# Minibinder variants against a Bdellovibrio bis(5'-nucleosyl)-tetraphosphatase

Target, bis(5'-nucleosyl)-tetraphosphatase [asymmetrical]: MKSNVLSAGVIPFLNEKPLRFLLLRSYNYWDFPKGEVEEGEDPFLAAQRELKEETGLEPYKFPFKKEFIETEPYGKGKVARYYIAEMNTDKVVLGINEELGRPEHQQYKWMTYEEALEVTVPRLQRVLKWVNAKLS

Starting binder: VEAFFRELERLASGGEYAREARQLLKMAREVRKDVPDEEEFRATAEKLLEQLEGEAYTIFSAAIRLLQ

Structure prediction before any mutation:
Amino acid sequence: MKSNVLSAGVIPFLNEKPLRFLLLRSYNYWDFPKGEVEEGEDPFLAAQRELKEETGLEPYKFPFKKEFIETEPYGKGKVARYYIAEMNTDKVVLGINEELGRPEHQQYKWMTYEEALEVTVPRLQRVLKWVNAKLS
Amino acid sequence: VEAFFRELERLASGGEYAREARQLLKMAREVRKDVPDEEEFRATAEKLLEQLEGEAYTIFSAAIRLLQ
Repeated sequence: MKSNVLSAGVIPFLNEKPLRFLLLRSYNYWDFPKGEVEEGEDPFLAAQRELKEETGLEPYKFPFKKEFIETEPYGKGKVARYYIAEMNTDKVVLGINEELGRPEHQQYKWMTYEEALEVTVPRLQRVLKWVNAKLS
Repeated sequence: VEAFFRELERLASGGEYAREARQLLKMAREVRKDVPDEEEFRATAEKLLEQLEGEAYTIFSAAIRLLQ
């Protein structure tokens, strides 16, 4: 099996006007809930596991099923894959990262598309543009 | 840890990458406040390095080498 470091995550959204997307902050960086896919784990299930672990949320539905976007490789060759999920609650409980022994994220926010573009790095801006087009 | 911060402060004071170094320095100070243990600080910094690209990655990676 060829090994790349794949992380899988969910782009959680609330079907409001305007749409709101959940982003999490780790220091200077805002991202969607995501984490490394474990050996032998289905990436779609990994994304849901990480969503629950990091935010306490479970998807209400997947309007595009298992369709996803992946980033270009970044950092040490990591790739992030994102699925789109609608939520039926905005209630978030930030989880503790077992590896660090402390919270990985200091803040969460439900952001409009424009707000999210202002705080994310270019590789996530491409993800946001894709999801915004899908939900249009 | 002192050498790590001294290097970021040096870069942040001026030069080609001063803006990037200032952003990294602010972040690193916030991390240091949260993470007083030096081993945990290194681990946290290495996880954050994974989020970086380009000049920021180069700068932060070099500074991390000054940690033990």

All structures and binding outcomes here were computed, and none was measured experimentally.

## The target's Tyr27, Tyr29 and their surroundings

V31Y/L48V changed binder residues in helices 2 and 3 that both rested against the target's Tyr27. Put simply, the pair weakened predicted binding relative to the starting design, the current lead. No reliable placement emerged; enlarging one side chain while shrinking the other may have spoiled their shared fit.

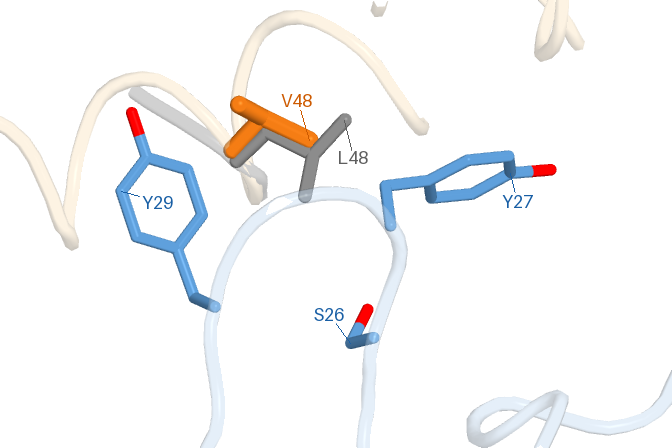
L48V, overlaid on the earlier pose, near target Ser26, Tyr27 and Tyr29, with the old side chain gray, the new orange and target residues blue. In every panel, a dashed line is a polar contact in that particular model; a bond that most other predictions lack is treated as absent in the text.

M27W/L48W replaced the binder's Met27, which lay across target Tyr27, Asn28 and Tyr29, along with Leu48. The variant was expected to bind less tightly than the current lead. Its position was uncertain, but two bulky indoles could have crowded this patch.

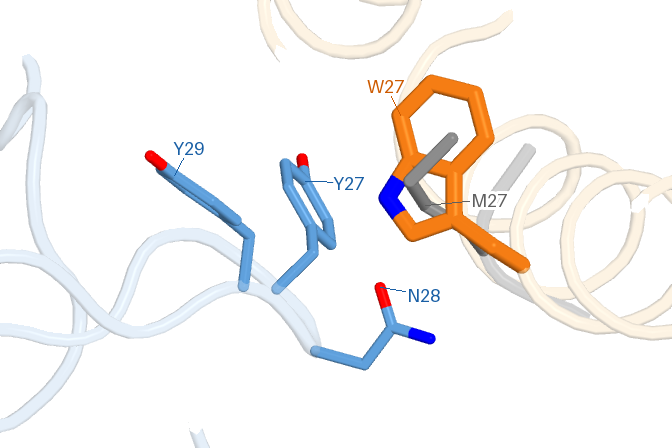
M27W beside target Tyr27, Asn28 and Tyr29.

E50L removed a helix 3 glutamate that paired with target Lys78 but also sat near the like-charged target Glu36. Once it was introduced, the modelled interaction weakened. Although the complex was poorly defined, losing the salt bridge plausibly cost more than relieving the repulsion gained.

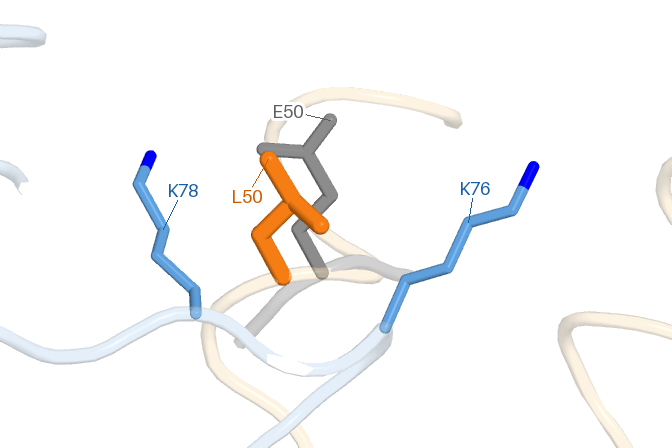
E50L near target Lys76 and Lys78.

L52V/E53H altered the binder loop after helix 3, where Leu52 touched target Tyr29 and Glu53 formed a salt bridge with target Arg123. Next to the current lead, predicted binding was worse. Docking was unresolved; shorter hydrophobic reach or the missing charge could have been responsible.

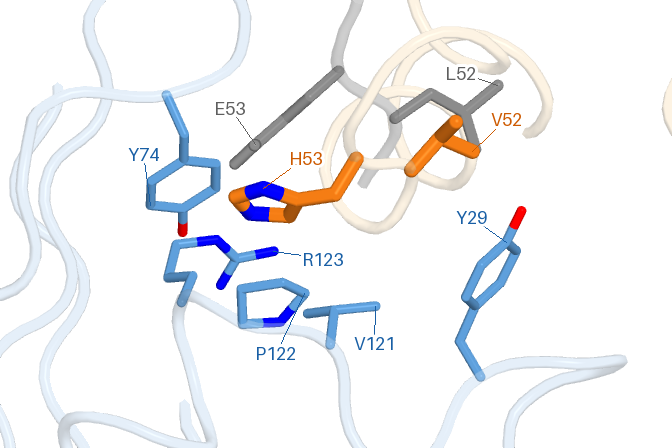
L52V/E53H among target Tyr29, Tyr74, Val121, Pro122 and Arg123.

L24Y enlarged a helix 2 residue that only grazed target Tyr29. Given this change, the variant was expected to fall short of the current lead. With no trustworthy pose, the contacts offered no explanation.

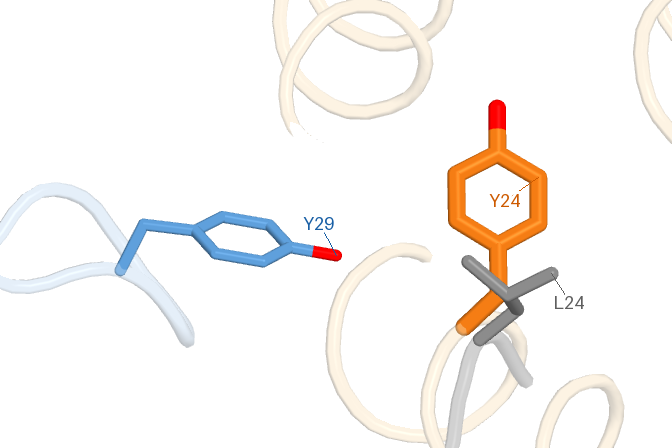
L24Y, overlaid on the earlier pose, near target Tyr29.

Q23L/E30Q changed the binder's Gln23, marginally in contact with target Asn28, and Glu30, which leaned on target Tyr27. The pair made the binder hold less tightly in the prediction. The binding mode was unclear, and neither change could be singled out.

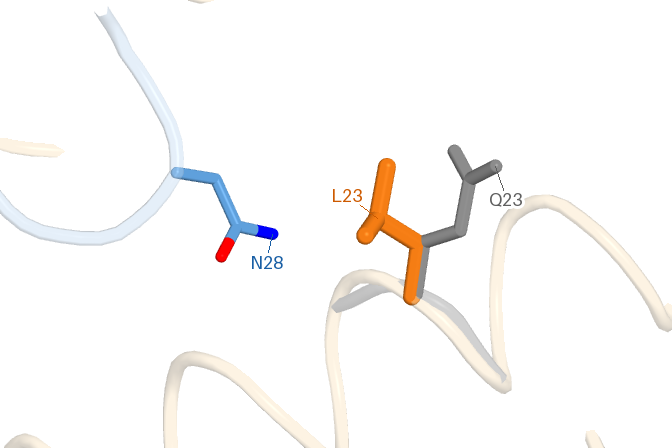
Q23L, overlaid on the earlier pose, near target Asn28.

L48I exchanged the binder leucine against target Tyr27 for its isomer. The variant was predicted to bind about as well as the current lead, which was retained. Preserved size and hydrophobicity may have sufficed, although its placement was doubtful.

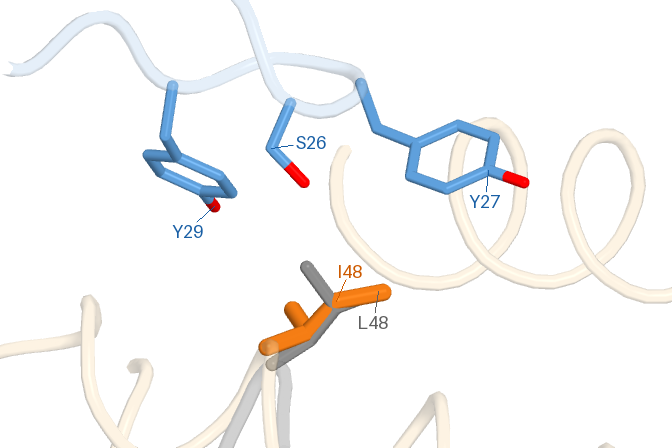
L48I beside target Ser26, Tyr27 and Tyr29.

## Binder helix 2 and the target's Arg102

E40Q/L52K replaced the binder's Glu40, salt-bridged to target Arg102, and Leu52, against target Tyr29. With both introduced, the computed interaction stayed about the same, and the lead stood. Gln40 only brushed Arg102, and binder Val35 lost contact with it. Lys52 hydrogen-bonded to target Asn28, and binder Glu50 no longer sat close to target Glu36, so gains and losses perhaps cancelled.

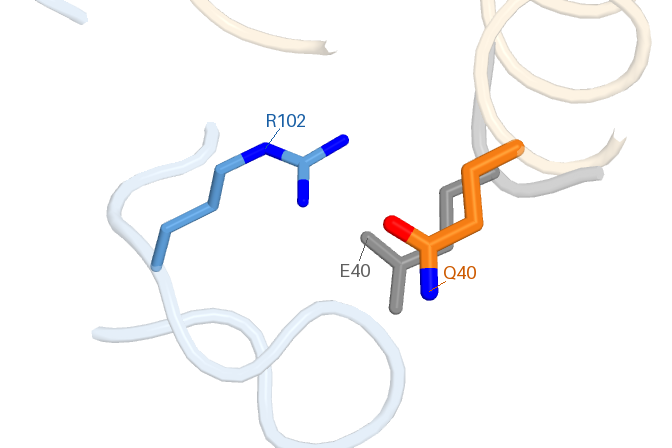
E40Q near target Arg102.

M27Q put an amide in place of the binder methionine spanning target Tyr27, Asn28 and Tyr29. Compared with the current lead, modelled binding was worse. No dependable pose was found, but the similarly sized, polar glutamine probably suited the aromatic rings less well.

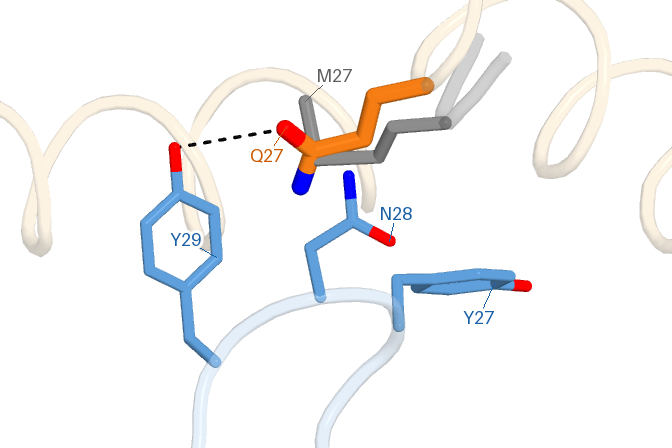
M27Q beside target Tyr27, Asn28 and Tyr29.

D34E lengthened a helix 2 aspartate that both touched and hydrogen-bonded to target Tyr27. The variant was expected to fall short of the current lead. Its arrangement was uncertain; since charge was preserved, the extra methylene may have misplaced the hydrogen-bond acceptor.

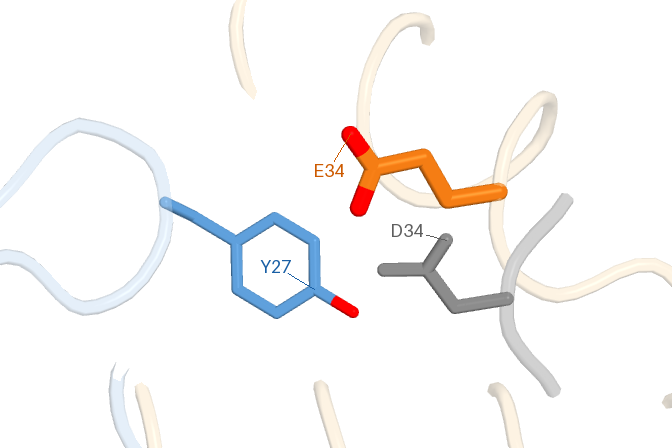
D34E beside target Tyr27.

E30K/D34S changed both binder acids contacting target Tyr27. Put simply, predicted binding became weaker. The complex could not be modelled reliably, but serine might not have preserved the hydrogen bond, and lysine reversed a charge.

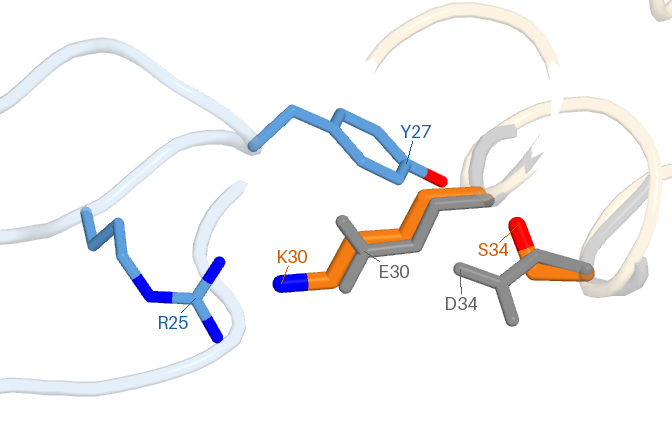
E30K/D34S, overlaid on the earlier pose, near target Arg25 and Tyr27.

L24F/E40D altered the binder leucine at the edge of target Tyr29 and shortened the acid paired with target Arg102. The variant was predicted to bind less tightly than the current lead. Its pose was unsettled, though the earlier L24Y result suggested that an aromatic ring at binder position 24 was unwelcome.

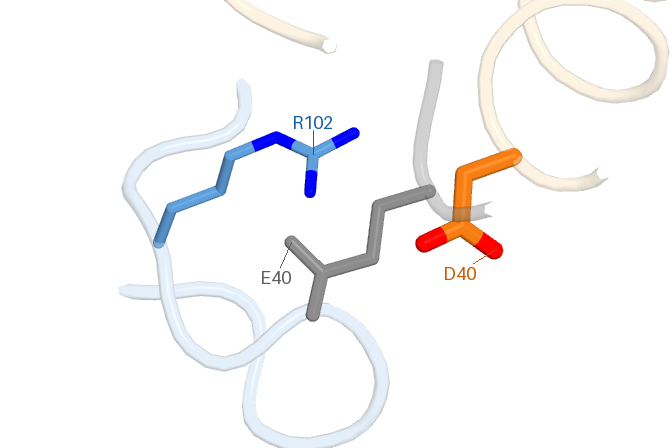
E40D near target Arg102.

## Binder helix 3 and the adjoining loop

E40L/E50D replaced the binder glutamates paired with target Arg102 and Lys78, respectively. Once both were introduced, the predicted interaction strengthened greatly, and this variant became the current lead. Leu40 lay against target Leu100, while Asp50 kept the Lys78 salt bridge and also nestled against that lysine, still near target Glu36. The binder's Val35 left Arg102, and its Gln51 lost a hydrogen bond to target Arg123, though one involving backbone was present. The new hydrophobic contact, the closer fit at Lys78, or both could have accounted for the gain.

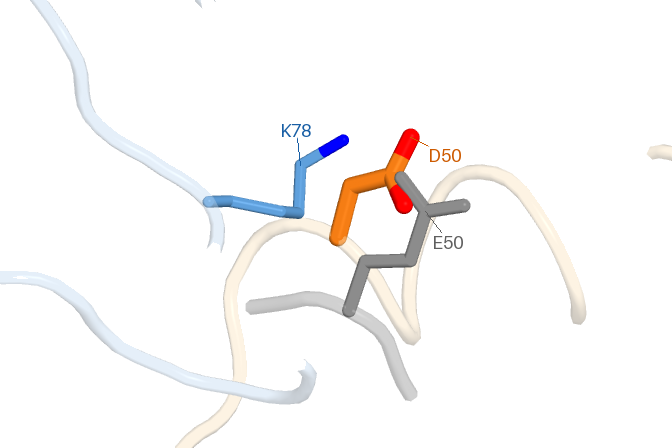
E50D beside target Lys78.

M27R/E53W changed the binder's Met27, on target Tyr27 to Tyr29, and Glu53, which now touched target Tyr74 as well as pairing with Arg123. Next to the current lead, computed binding was far worse. No credible placement resulted; burying a charge, losing the salt bridge or adding bulk could each have contributed.

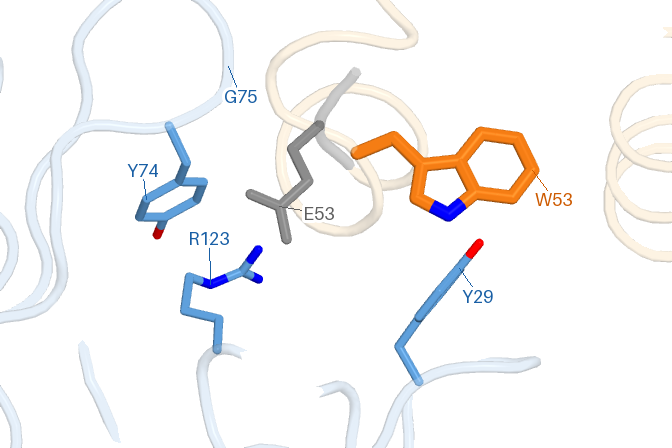
E53W, overlaid on the earlier pose, near target Tyr29, Tyr74, Gly75 and Arg123.

D50E/Q51L restored glutamate at the binder position facing target Lys78 and replaced Gln51, which touched target Tyr29 and shared a backbone hydrogen bond with target Arg123. Given these changes, the variant was expected to fall far short of the current lead. Its docking was uncertain. The longer acid or the branched leucine may have fitted poorly, but their effects could not be separated.

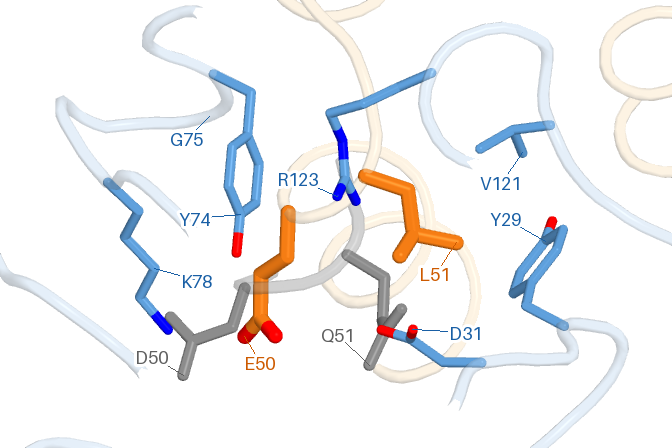
D50E/Q51L near target Tyr29, Lys78 and Arg123.

L52M unbranched the binder loop residue resting on target Tyr29. This single change made the modelled binder hold far more tightly, and it was carried into the lead. Met52 still contacted Tyr29, but other contacts shifted: binder Val35 reached target Leu100, and binder Leu40 reached target Glu99. Binder Lys47 left those two residues for a salt bridge with target Glu104, and binder Gln51 lost its backbone hydrogen bond to Arg123. The flexible methionine may have let the whole binder settle more favorably.

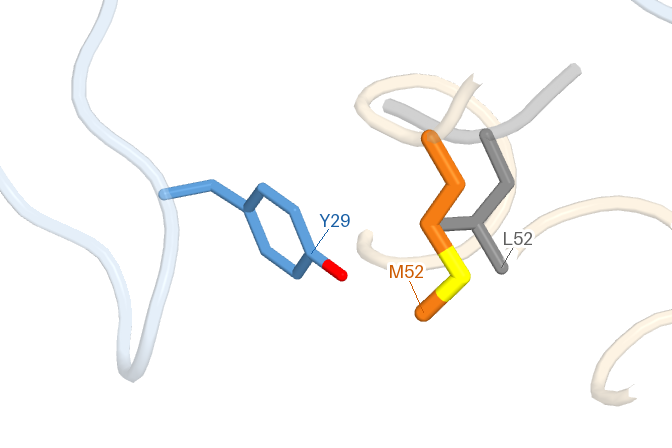
L52M beside target Tyr29.

A43F enlarged a helix 3 alanine that had no consistent target contact. The variant was predicted to bind less tightly than the current lead. Phe43 met target Glu99, but binder Val35 lost target Leu100 and binder Glu53 lost target Pro122. The ring apparently gained a poorly matched acidic partner at the expense of better packing.

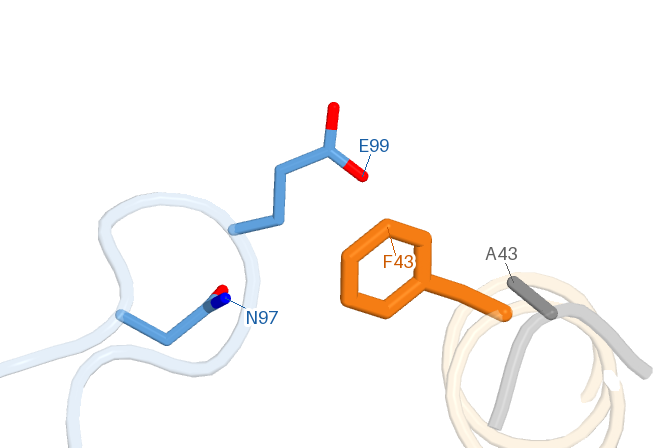
A43F near target Asn97 and Glu99.

E39R/Q51A changed the binder's Glu39, which made no lasting target contact, and Gln51, against target Tyr29. With both in place, the computed interaction strengthened, and the variant became the lead. Arg39 formed a salt bridge with target Glu99, while Ala51 still touched Tyr29. Charge complementarity was a plausible reason, though the smaller residue at 51 may also have helped.

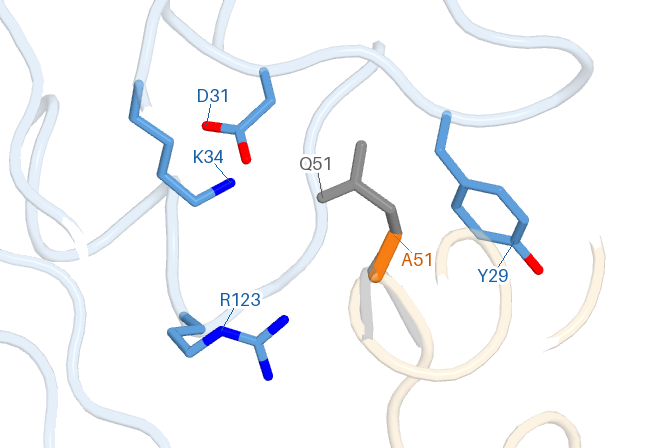
Q51A near target Tyr29, Asp31, Lys34 and Arg123.

## The complete interface

The best design carried E39R/E40L/E50D/Q51A/L52M. It was predicted to bind far better than the start, with a confidently modelled interface.

Final binder: VEAFFRELERLASGGEYAREARQLLKMAREVRKDVPDERLFRATAEKLLDAMEGEAYTIFSAAIRLLQ

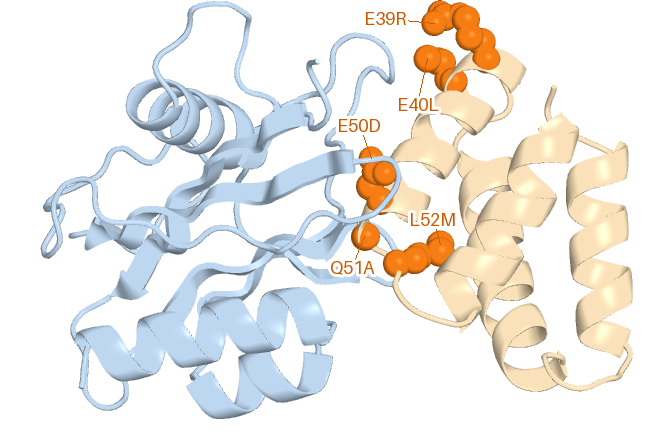
The final complex, with the target pale blue, the binder pale orange and side chains differing from the start as orange spheres.

The predictions favored covering the target's Tyr27 and Tyr29 with moderately sized, nonpolar side chains: binder Met27, Val31 and Leu48 on the first, and Met27, Ala51 and Met52 on the second. Binder Glu30 and the short, hydrogen-bonding Asp34 completed the Tyr27 contact. Binder Val35 and Leu40 supplied hydrophobic partners for target Leu100, so the original salt bridge to target Arg102 was dispensable.

Around these patches, the models favored complementary charges: binder Arg39 and Lys47 opposite target Glu99 and Glu104, and binder Asp50 and Glu53 opposite target Lys78 and Arg123. They disfavored aromatic residues at binder positions 24 and 43, glutamine at 27, a longer acid at 34 and leucine at 50. Variants with large rings at 27, 31, 48 or 53 also had weaker predicted binding, although each of those rings was tested only alongside another change.